# Substitutions in a minibinder against a class A beta-lactamase domain

The target was a Streptomycetaceae protein containing a class A beta-lactamase catalytic domain.

Target sequence: MSLAQVAAAARSSAALPLTLAVAAVDVDGGEAVGVDDTVVLPVASASKLLLLAEVARRLDNGELAAGQPAAILPEDVTGGTGLLGRLSRPGWTVEDLAWLTAAVSDNTATNALLRLVGLPATARLARDLGLERLTLHDRVRDERGPDVPPVFATGTARDLARLVALAVRGTMATPGASARLLGWMRANTDHGLVPALIDHDPYAPGFPEPLPGRLLVANKTGTDTGVRADAGVIVGARRVAYAVVAHWDVALGPSTERAAVHAIRDVGGALAAWAQRPA

Starting binder: MSKKKKKKSEEFKKEELELFKRYVKKFKKLLKELQEAINEGDEEEVRELLAEIIMIRKILNQMAHMFEDSDNESDREVAEELKEMMNDFFQNEF

Predicted complex (target, then binder):
């Protein structure tokens, strides 16, 4: 059967006081499904996939070298997720910063890479890839007052899933750039959303042959006040590229956050069940 | 199989919590070694330590999430404790 079970899982949460946007793409068969997948939402750190795609493109075409030093400036330093805010020395390579951005969502590394490539380059790449509703508006900040963009990034589940599908197919810019992006997504340490309830192997390097009945996941999550996002690929007998974005009014309290996380994990179960079926 | 399965489950949880604490200690040690390798300019050791830190963080996240979505309230309490230990040490905002 088709990906319709993923849409059904998303719709079972329709009574919740939140938006749950879902997109899923059969990487090999070309089928796609969506629920509210064209609604533009804040997507938090899931949008870092677009930044990483631009870095991967430049590394693959020689505009950047992997071992190239990438300075951390005081303006890059920010709190929240990551390792670099805790370390007292700059002097990382471009590849180190990309890996930290993907693996632990390092905000200081994100800002250094954004300063290096520029927001306009990420917008140009999004246009070139046909992802016109995926936008990085700003750098990561500790606080957003009225004089700065109100959110780090906006996007649609459709555009996030399409970016992942391009990477898995080897057509995000080039096969080399695609392989870099996908490889960094394998290093991600946060499997608490879509992958949380599925039987996957988080430790396998690259895409080895999975153990019987196990899946492989490469993903990037986003977390912010009133936002939970997860975009990635699940690989089993079949390959599905996905994005799930939950957005809600924070005034509703923490029970709505828990409901959002449960709804995302239910979609994850449907994605996994589809990926486990033989073609 | 209810009583044997429940007792075996409780022993497993204690073993998992103890393993989690060992990984937190190793994580703290690796962060100190990473800062030292950075100060010494040992690029190869920095890369090796980063890879090890990232793997341990992945293990810690997986362990915390293992209990989080359980029907058992005791498991969810363990997951909260693990997340608090992670936040206290690693300072994740979400």
């Amino acid at each position: 059967m088709s990906l319709a079970q993923v849409a059904a899982a998303a719709r079972s949460s329709a009574a919740l006081p939140l938006t749950l946007a879902v997109a899923a793409v059969d990487v090999d068969g070309g089928e796609a499904v969506g629920v509210d997948d064209t609604v533009v939402l804040p997507v938090a750190s899931a949008s870092k996939l677009l930044l990483l795609a631009e870095v991967a493109r430049r590394l693959d075409n020689g505009e950047l070298a992997a071992g190239q030093p990438a300075a951390i400036l005081p303006e890059d330093v920010t709190g929240g997720t990551g390792l670099l805010g805790r370390l007292s020395r700059p002097g990382w390579t471009v590849e180190d910063l990309a890996w930290l951005t993907a693996a632990v969502s390092d905000n200081t590394a994100t800002n250094a890479l954004l300063r290096l490539v520029g927001l306009p380059a990420t917008a140009r790449l999004a246009r070139d890839l046909g992802l016109e509703r995926l936008t990085l508006h700003d750098r990561v900040r500790d606080e957003r007052g009225p004089d700065v963009p109100p959110v780090f990034a906006t996007g649609t589940a459709r555009d996030l899933a399409r970016l992942v599908a391009l990477a898995v197919r080897g057509t995000m810019a080039t096969p080399g750039a695609s392989a870099r992006l996908l490889g960094w997504m394998r290093a991600n340490t946060d499997h608490g959303l879509v992958p949380a309830l599925i039987d996957h192997d988080p430790y396998a390097p690259g895409f080895p042959e999975p153990l019987p009945g196990r899946l492989l996941v490469a993903n990037k999550t986003g977390t912010d006040t009133g936002v939970r996002a997860d975009a990635g690929v699940i690989v089993g007998a079949r390959r599905v590229a996905y994005a799930v974005v939950a957005h809600w009014d924070v005034a509703l309290g923490p029970s709505t956050e828990r409901a959002a996380v449960h709804a995302i994990r239910d979609v994850g179960g449907a994605l996994a069940a589809w990926a486990q079926r033989p073609a | 199989m209810s009583k044997k399965k429940k007792k075996k489950s409780e022993e497993f949880k204690k073993e998992e919590l103890e393993l989690f604490k060992r990984y937190v200690k190793k994580f703290k040690k690796l962060l100190k070694e990473l800062q030292e390798a950075i100060n010494e300019g040992d690029e190869e050791e920095v890369r090796e330590l980063l890879a090890e830190i990232i793997m341990i963080r992945k293990i810690l996240n997986q362990m915390a999430h293992m209990f989080e979505d359980s029907d058992n309230e005791s498991d969810r309490e363990v997951a909260e404790e693990l997340k608090e230990m992670m936040n206290d040490f690693f300072q994740n905002e979400f």

All structures and outcomes were predicted by computation, not measured, and real binding may differ.

## Mutant 1

Arg76Gln + Glu93Val scored above the starting design and became the baseline. Neither position held a steady target contact before or after, so any benefit was probably indirect. Elsewhere, binder Glu43 gained a salt bridge to target Arg89, and binder Lys58 packed against target Ala187.

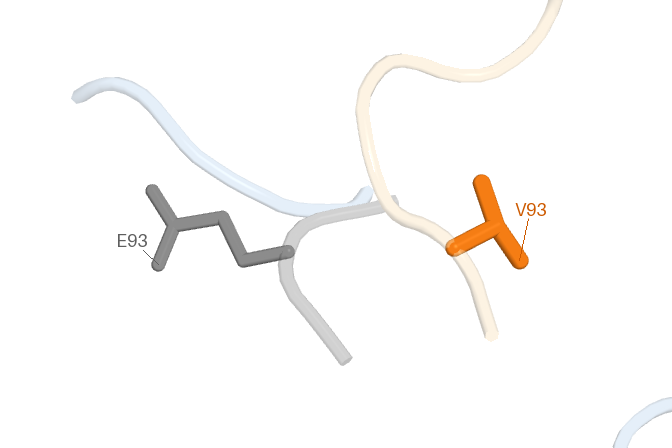
Glu93Val, with the old binder overlaid on the new pose (old side chain gray, new orange); target residues, blue in the close-ups, are too distant to appear. In every panel, a dashed line is a polar contact in that particular model; some don't hold up in repeat predictions, and the text doesn't count them.

## Mutant 2

Asp69Met + Phe89Tyr lowered predicted affinity and was discarded. In the binder loop, Asp69 had touched target Leu197, whereas methionine lay against target Val261, His262 and Arg265. Tyr89 lost a faint contact with target Arg86. Removing a negative charge near Arg265 may have been costly.

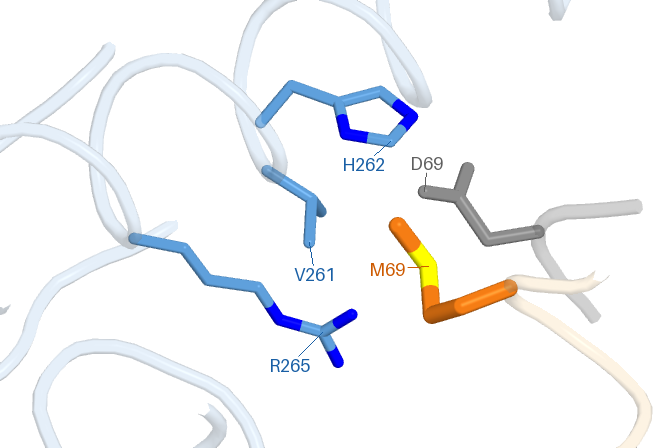
Asp69Met with target Val261, His262 and Arg265, the old binder overlaid on the new pose.

## Mutant 3

Lys58Gly + Asn61Arg scored far below the baseline, and the mutant could not be placed reliably on the target. In helix 2, Lys58 had hydrogen-bonded to the backbone of target Arg186 and Pro202 and packed against Ala187, Thr189 and Tyr203. Asn61 had bonded to the target His191 backbone. Glycine cannot replace the lysine's contacts and tends to destabilize helices, although arginine may have shared the blame.

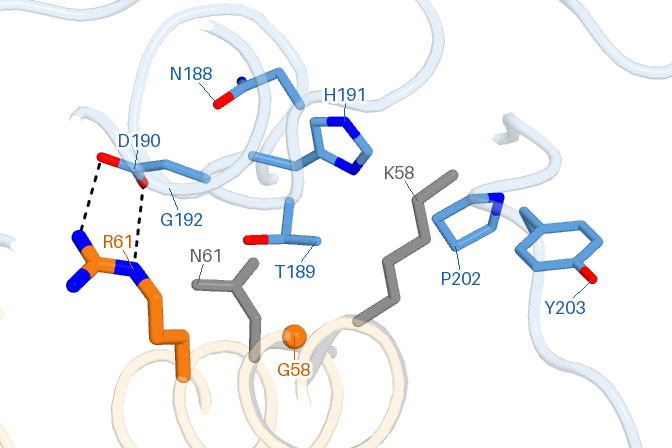
Lys58Gly + Asn61Arg with target Asn188 through Gly192, Pro202 and Tyr203.

## Mutant 4

Predicted affinity fell sharply with Ala51Ser + Ile59Arg + Glu68His, and no dependable pose emerged. Ala51 had grazed target Trp99, Ile59 had packed against target Tyr203, and Glu68 had paired with target Arg265. Losing either the hydrophobic contact or the salt bridge could explain the drop.

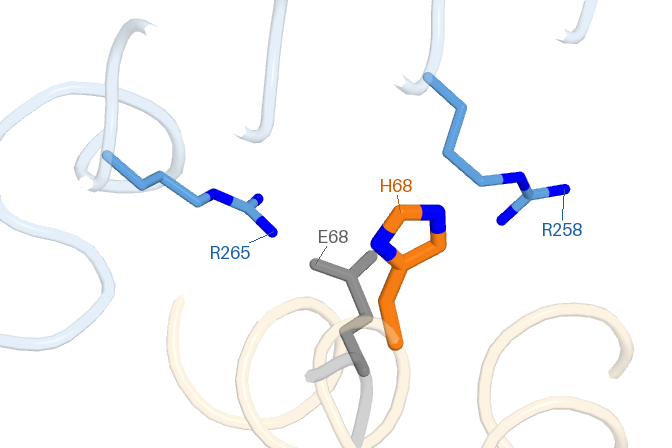
Glu68His with target Arg258 and Arg265.

## Mutant 5

Arg47Gln + Arg57Phe was predicted to bind more tightly and became the baseline. In helix 2, Gln47 gave up a salt bridge to target Asp96, while Phe57 retained the arginine's packing against target Val104 and Thr189. An aromatic ring plausibly suited this largely nonpolar spot better than a charge. Binder His65 also gained hydrogen bonds to target Asp190 and, through its backbone, Arg265, and binder Glu68 gained a salt bridge to target Arg228.

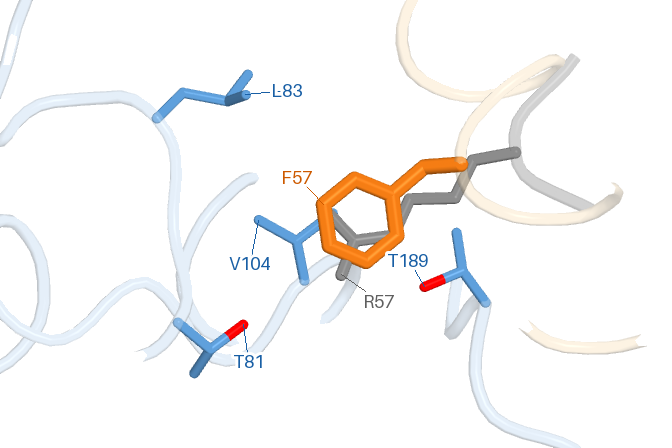
Arg57Phe with target Thr81, Leu83, Val104 and Thr189.

## Mutant 6

Glu68Met + Phe90Val scored far below the baseline. Glu68 had bridged target Arg228 and Arg265 and packed against Val261, but neutral methionine made no lasting contact. Val90 lost the phenylalanine's contact with target Thr81, and binder Asp69 released target His262. The missing salt bridges seemed the likeliest cause.

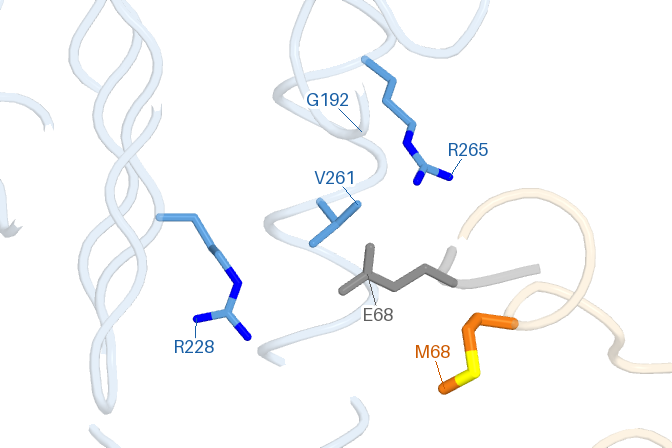
Glu68Met with target Gly192, Arg228, Val261 and Arg265.

## Mutant 7

With Gln35Met + Ile59Ala, predicted affinity was much lower and the binding pose uncertain. Gln35, in helix 1, had hydrogen-bonded to the target Ser88 backbone, which a methionine side chain cannot do as a donor. Ile59 had only brushed target Tyr203, but its contribution could not be excluded.

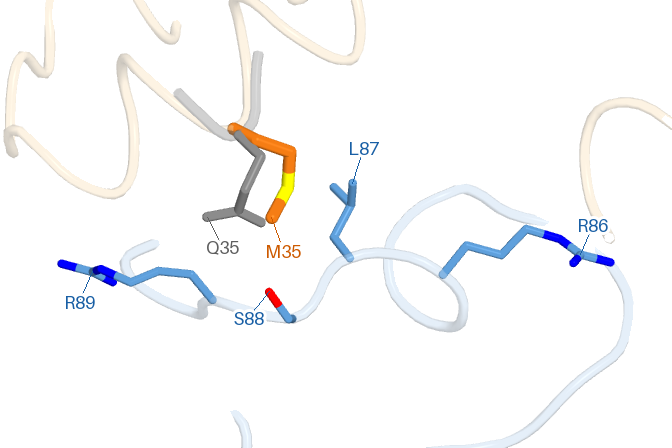
Gln35Met with target Arg86, Leu87, Ser88 and Arg89.

## Mutant 8

Ile38Val + Lys58Arg was predicted to bind much more weakly. The shorter Val38, in helix 1, still touched target Arg89 but no longer reached Trp92. Arg58 kept the lysine's contacts and added hydrogen bonds to the backbone of target Ala187 and Asn188. Binder Leu50, however, lost target Trp99, suggesting that poorer packing on both tryptophans outweighed the extra bonds.

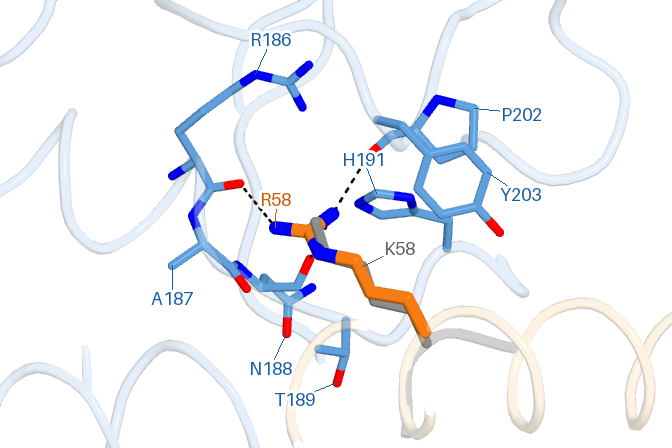
Lys58Arg with target Arg186 through Thr189, His191, Pro202 and Tyr203.

## Mutant 9

Gln35Glu + Gln47Asp + Phe94Ala scored far below the baseline and yielded no trustworthy pose. Glutamate could not donate Gln35's hydrogen bond to the target Ser88 backbone, and Asp47 may have repelled target Asp96. The terminal Phe94 had bonded to target Arg86 through its backbone, so the cost of removing its ring was unclear.

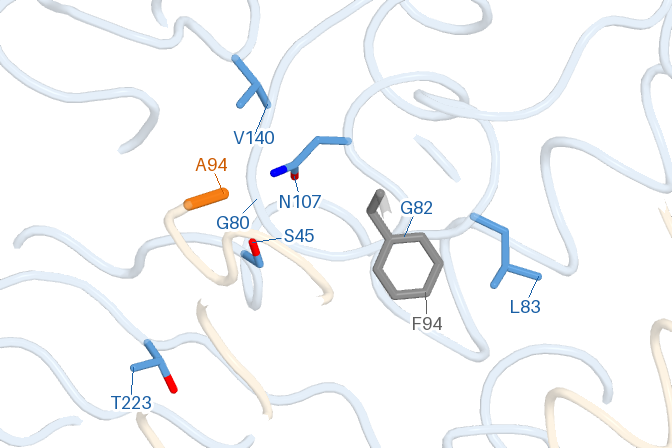
Phe94Ala overlaid on the earlier pose, with target residues including Gly80, Gly82 and Leu83.

## Mutant 10

Phe90Leu + Gln91Gly + Phe94Ile left predicted affinity essentially unchanged, and the baseline was kept. Leu90 preserved the packing against target Thr81, Gly91 remained peripheral, and Ile94 lost the backbone bond to target Arg86. The binder's C-terminal end appeared tolerant of change.

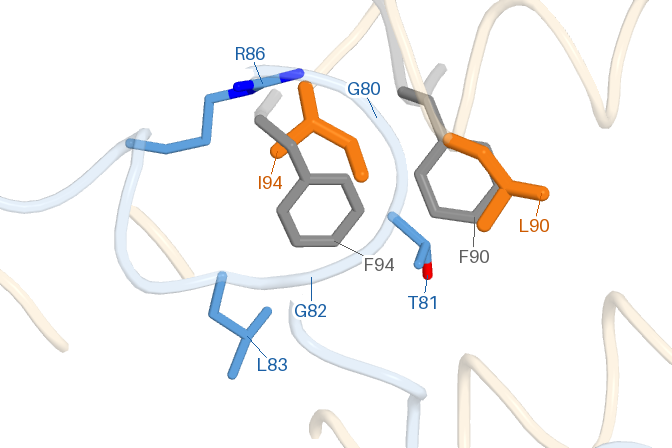
Phe90Leu + Phe94Ile with target Gly80 through Leu83 and Arg86.

## Mutant 11

Predicted affinity rose with Ile54Val + Phe89Glu + Phe90Leu, which became the baseline. In helix 2, Val54 kept the isoleucine's contact with target Trp99 and added Val104. In helix 3, Glu89 gained a backbone hydrogen bond to target Arg86, while Leu90 left target Thr81. Binder Ile38 and Val46 gained packing against target Leu87 and Trp92, respectively. The smaller valine may have let the helices settle better, but no substitution was isolated.

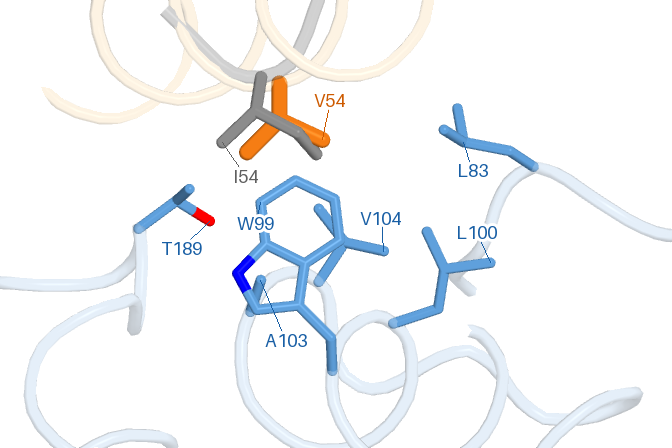
Ile54Val with target Leu83, Trp99, Leu100, Ala103, Val104 and Thr189.

## Mutant 12

Asn61Arg + Asp71Glu scored below the baseline. Asn61 had only skimmed target Thr189 and Asp190, whereas arginine packed against both and hydrogen-bonded to Thr189. Position 71 stayed off the interface. Binder Gln62 lost its hydrogen bond to target Tyr203, and binder His65 lost those to target Asp190 and Arg265, so the bulkier side chain may have displaced its neighbors.

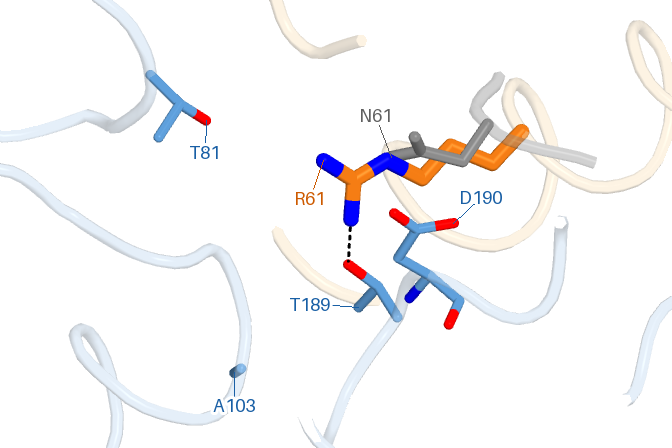
Asn61Arg with target Thr81, Ala103, Thr189 and Asp190.

## Mutant 13

Leu19Lys + Glu48Lys + Asn61Arg was predicted to bind more weakly. Positions 19 and 48 made no steady target contact in either form. Arg61 again engaged target Thr189 and Asp190, while binder His65 lost its bond to target Arg265 and binder Glu68 its salt bridge to target Arg228. This pattern implicated Arg61.

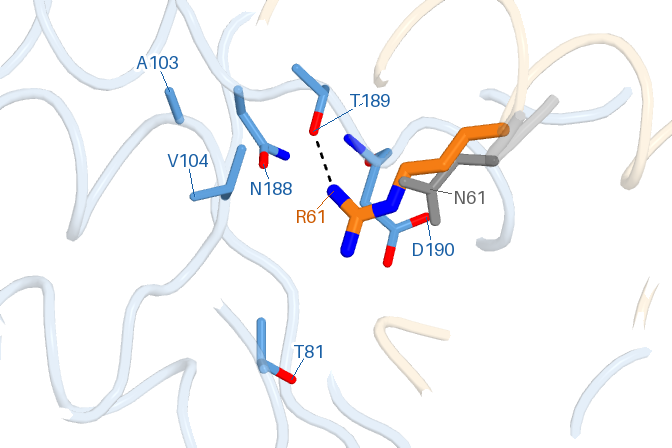
Asn61Arg with target Thr81, Ala103, Val104 and Asn188 through Asp190.

## Mutant 14

Lys4Phe + Gln91Ser + Asn92Leu scored level with the baseline and was not adopted. Position 4 stayed clear of the target. Ser91 retained slight contacts with target Gly80, Thr81 and Arg86, and Leu92 lost only marginal ones, consistent with minor roles for these positions.

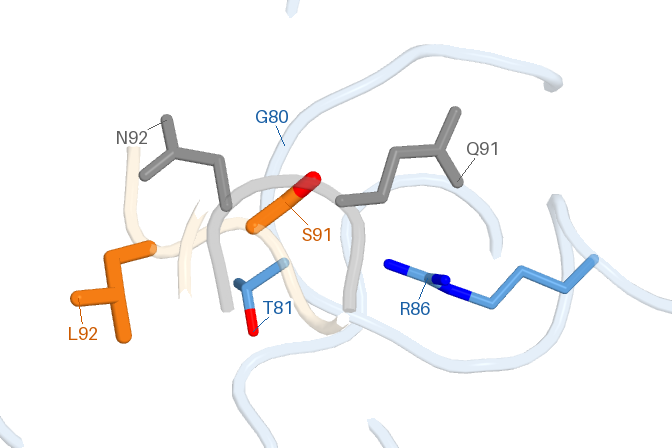
Gln91Ser + Asn92Leu with target Gly80, Thr81 and Arg86.

## Mutant 15

Predicted affinity was lower for Asp69Thr + Gln91Ser. Thr69 kept the aspartate's packing but replaced its salt bridge to target Arg265 with a hydrogen bond and lost the bond to target His262. Binder Glu68 also released target Arg228. Ser91, which bonded to target Arg86, had been tolerated in mutant 14, so the lost charge was the likelier cause.

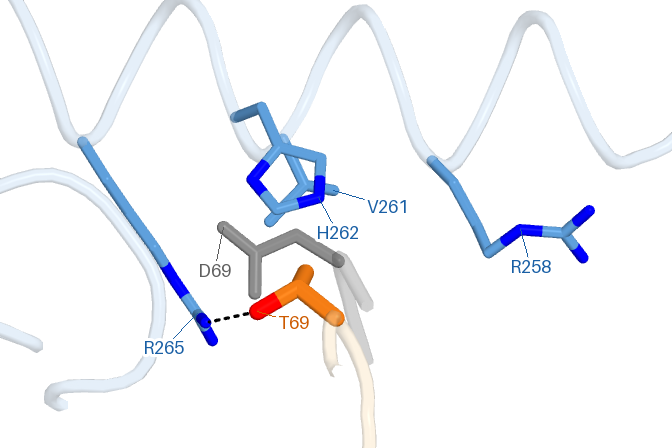
Asp69Thr with target Arg258, Val261, His262 and Arg265.

## Mutant 16

Asn61Arg + Gln91Ser + Phe94Ile scored below the baseline. Arg61 packed against target Thr189 and Asp190, Ile94 gained contact with target Arg86, and Ser91 remained marginal. Once more, binder His65 and Glu68 lost their links to target Arg265 and Arg228, respectively. Ser91 and Ile94 had each appeared in neutral mutants, leaving Arg61 the main suspect.

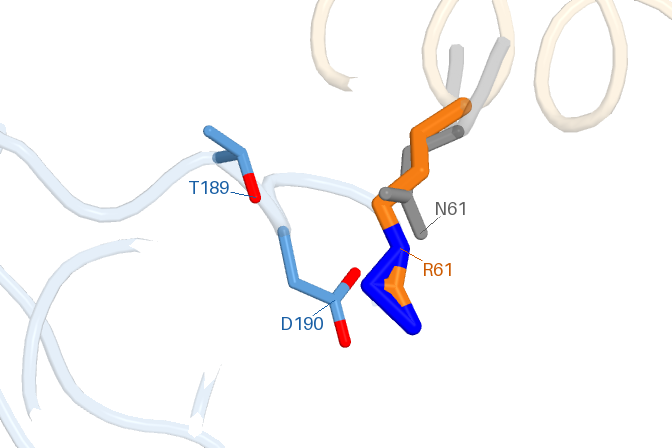
Asn61Arg with target Thr189 and Asp190.

## Final design and target preferences

Mutant 11 was the best design, with a confidently modelled interface and much higher predicted affinity than the start. It carried Arg47Gln + Ile54Val + Arg57Phe + Arg76Gln + Phe89Glu + Phe90Leu + Glu93Val.

Final binder: MSKKKKKKSEEFKKEELELFKRYVKKFKKLLKELQEAINEGDEEEVQELLAEIVMIFKILNQMAHMFEDSDNESDQEVAEELKEMMNDELQNVF

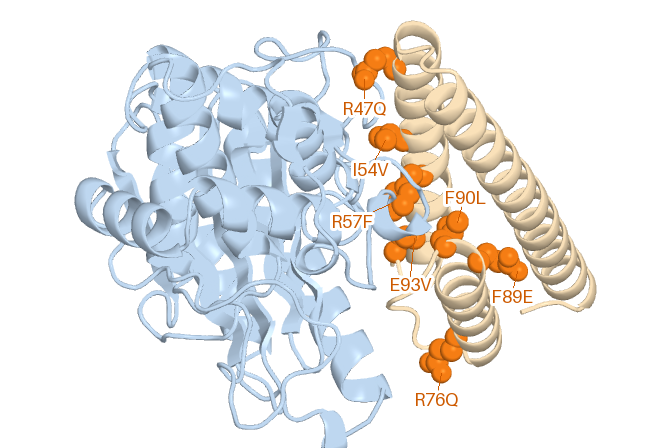
The final complex, with the target pale blue, the binder pale orange and substituted side chains as orange spheres.

The predictions favored hydrophobic binder residues (Ile38, Val46, Leu50, Val54 and Phe57) over target Leu87, Trp92, Trp99 and Val104. They also favored acidic side chains at binder positions 68 and 69, facing target Arg228, His262 and Arg265. Between these patches, binder Lys58 and Ile59 lay against target Tyr203 and binder His65 bonded to target Asp190 and Arg265, while binder Gln35 held the target Ser88 backbone at the far end. Positions 91, 92 and 94 tolerated several side chains.

Although substitutions were never tested singly, the predictions argued against neutralizing positions 68 or 69, shortening Ile38, replacing Gln35, Lys58 or Ile59, and placing arginine at 61. Added local contacts did not appear to compensate for disturbing the bonds around target Arg265.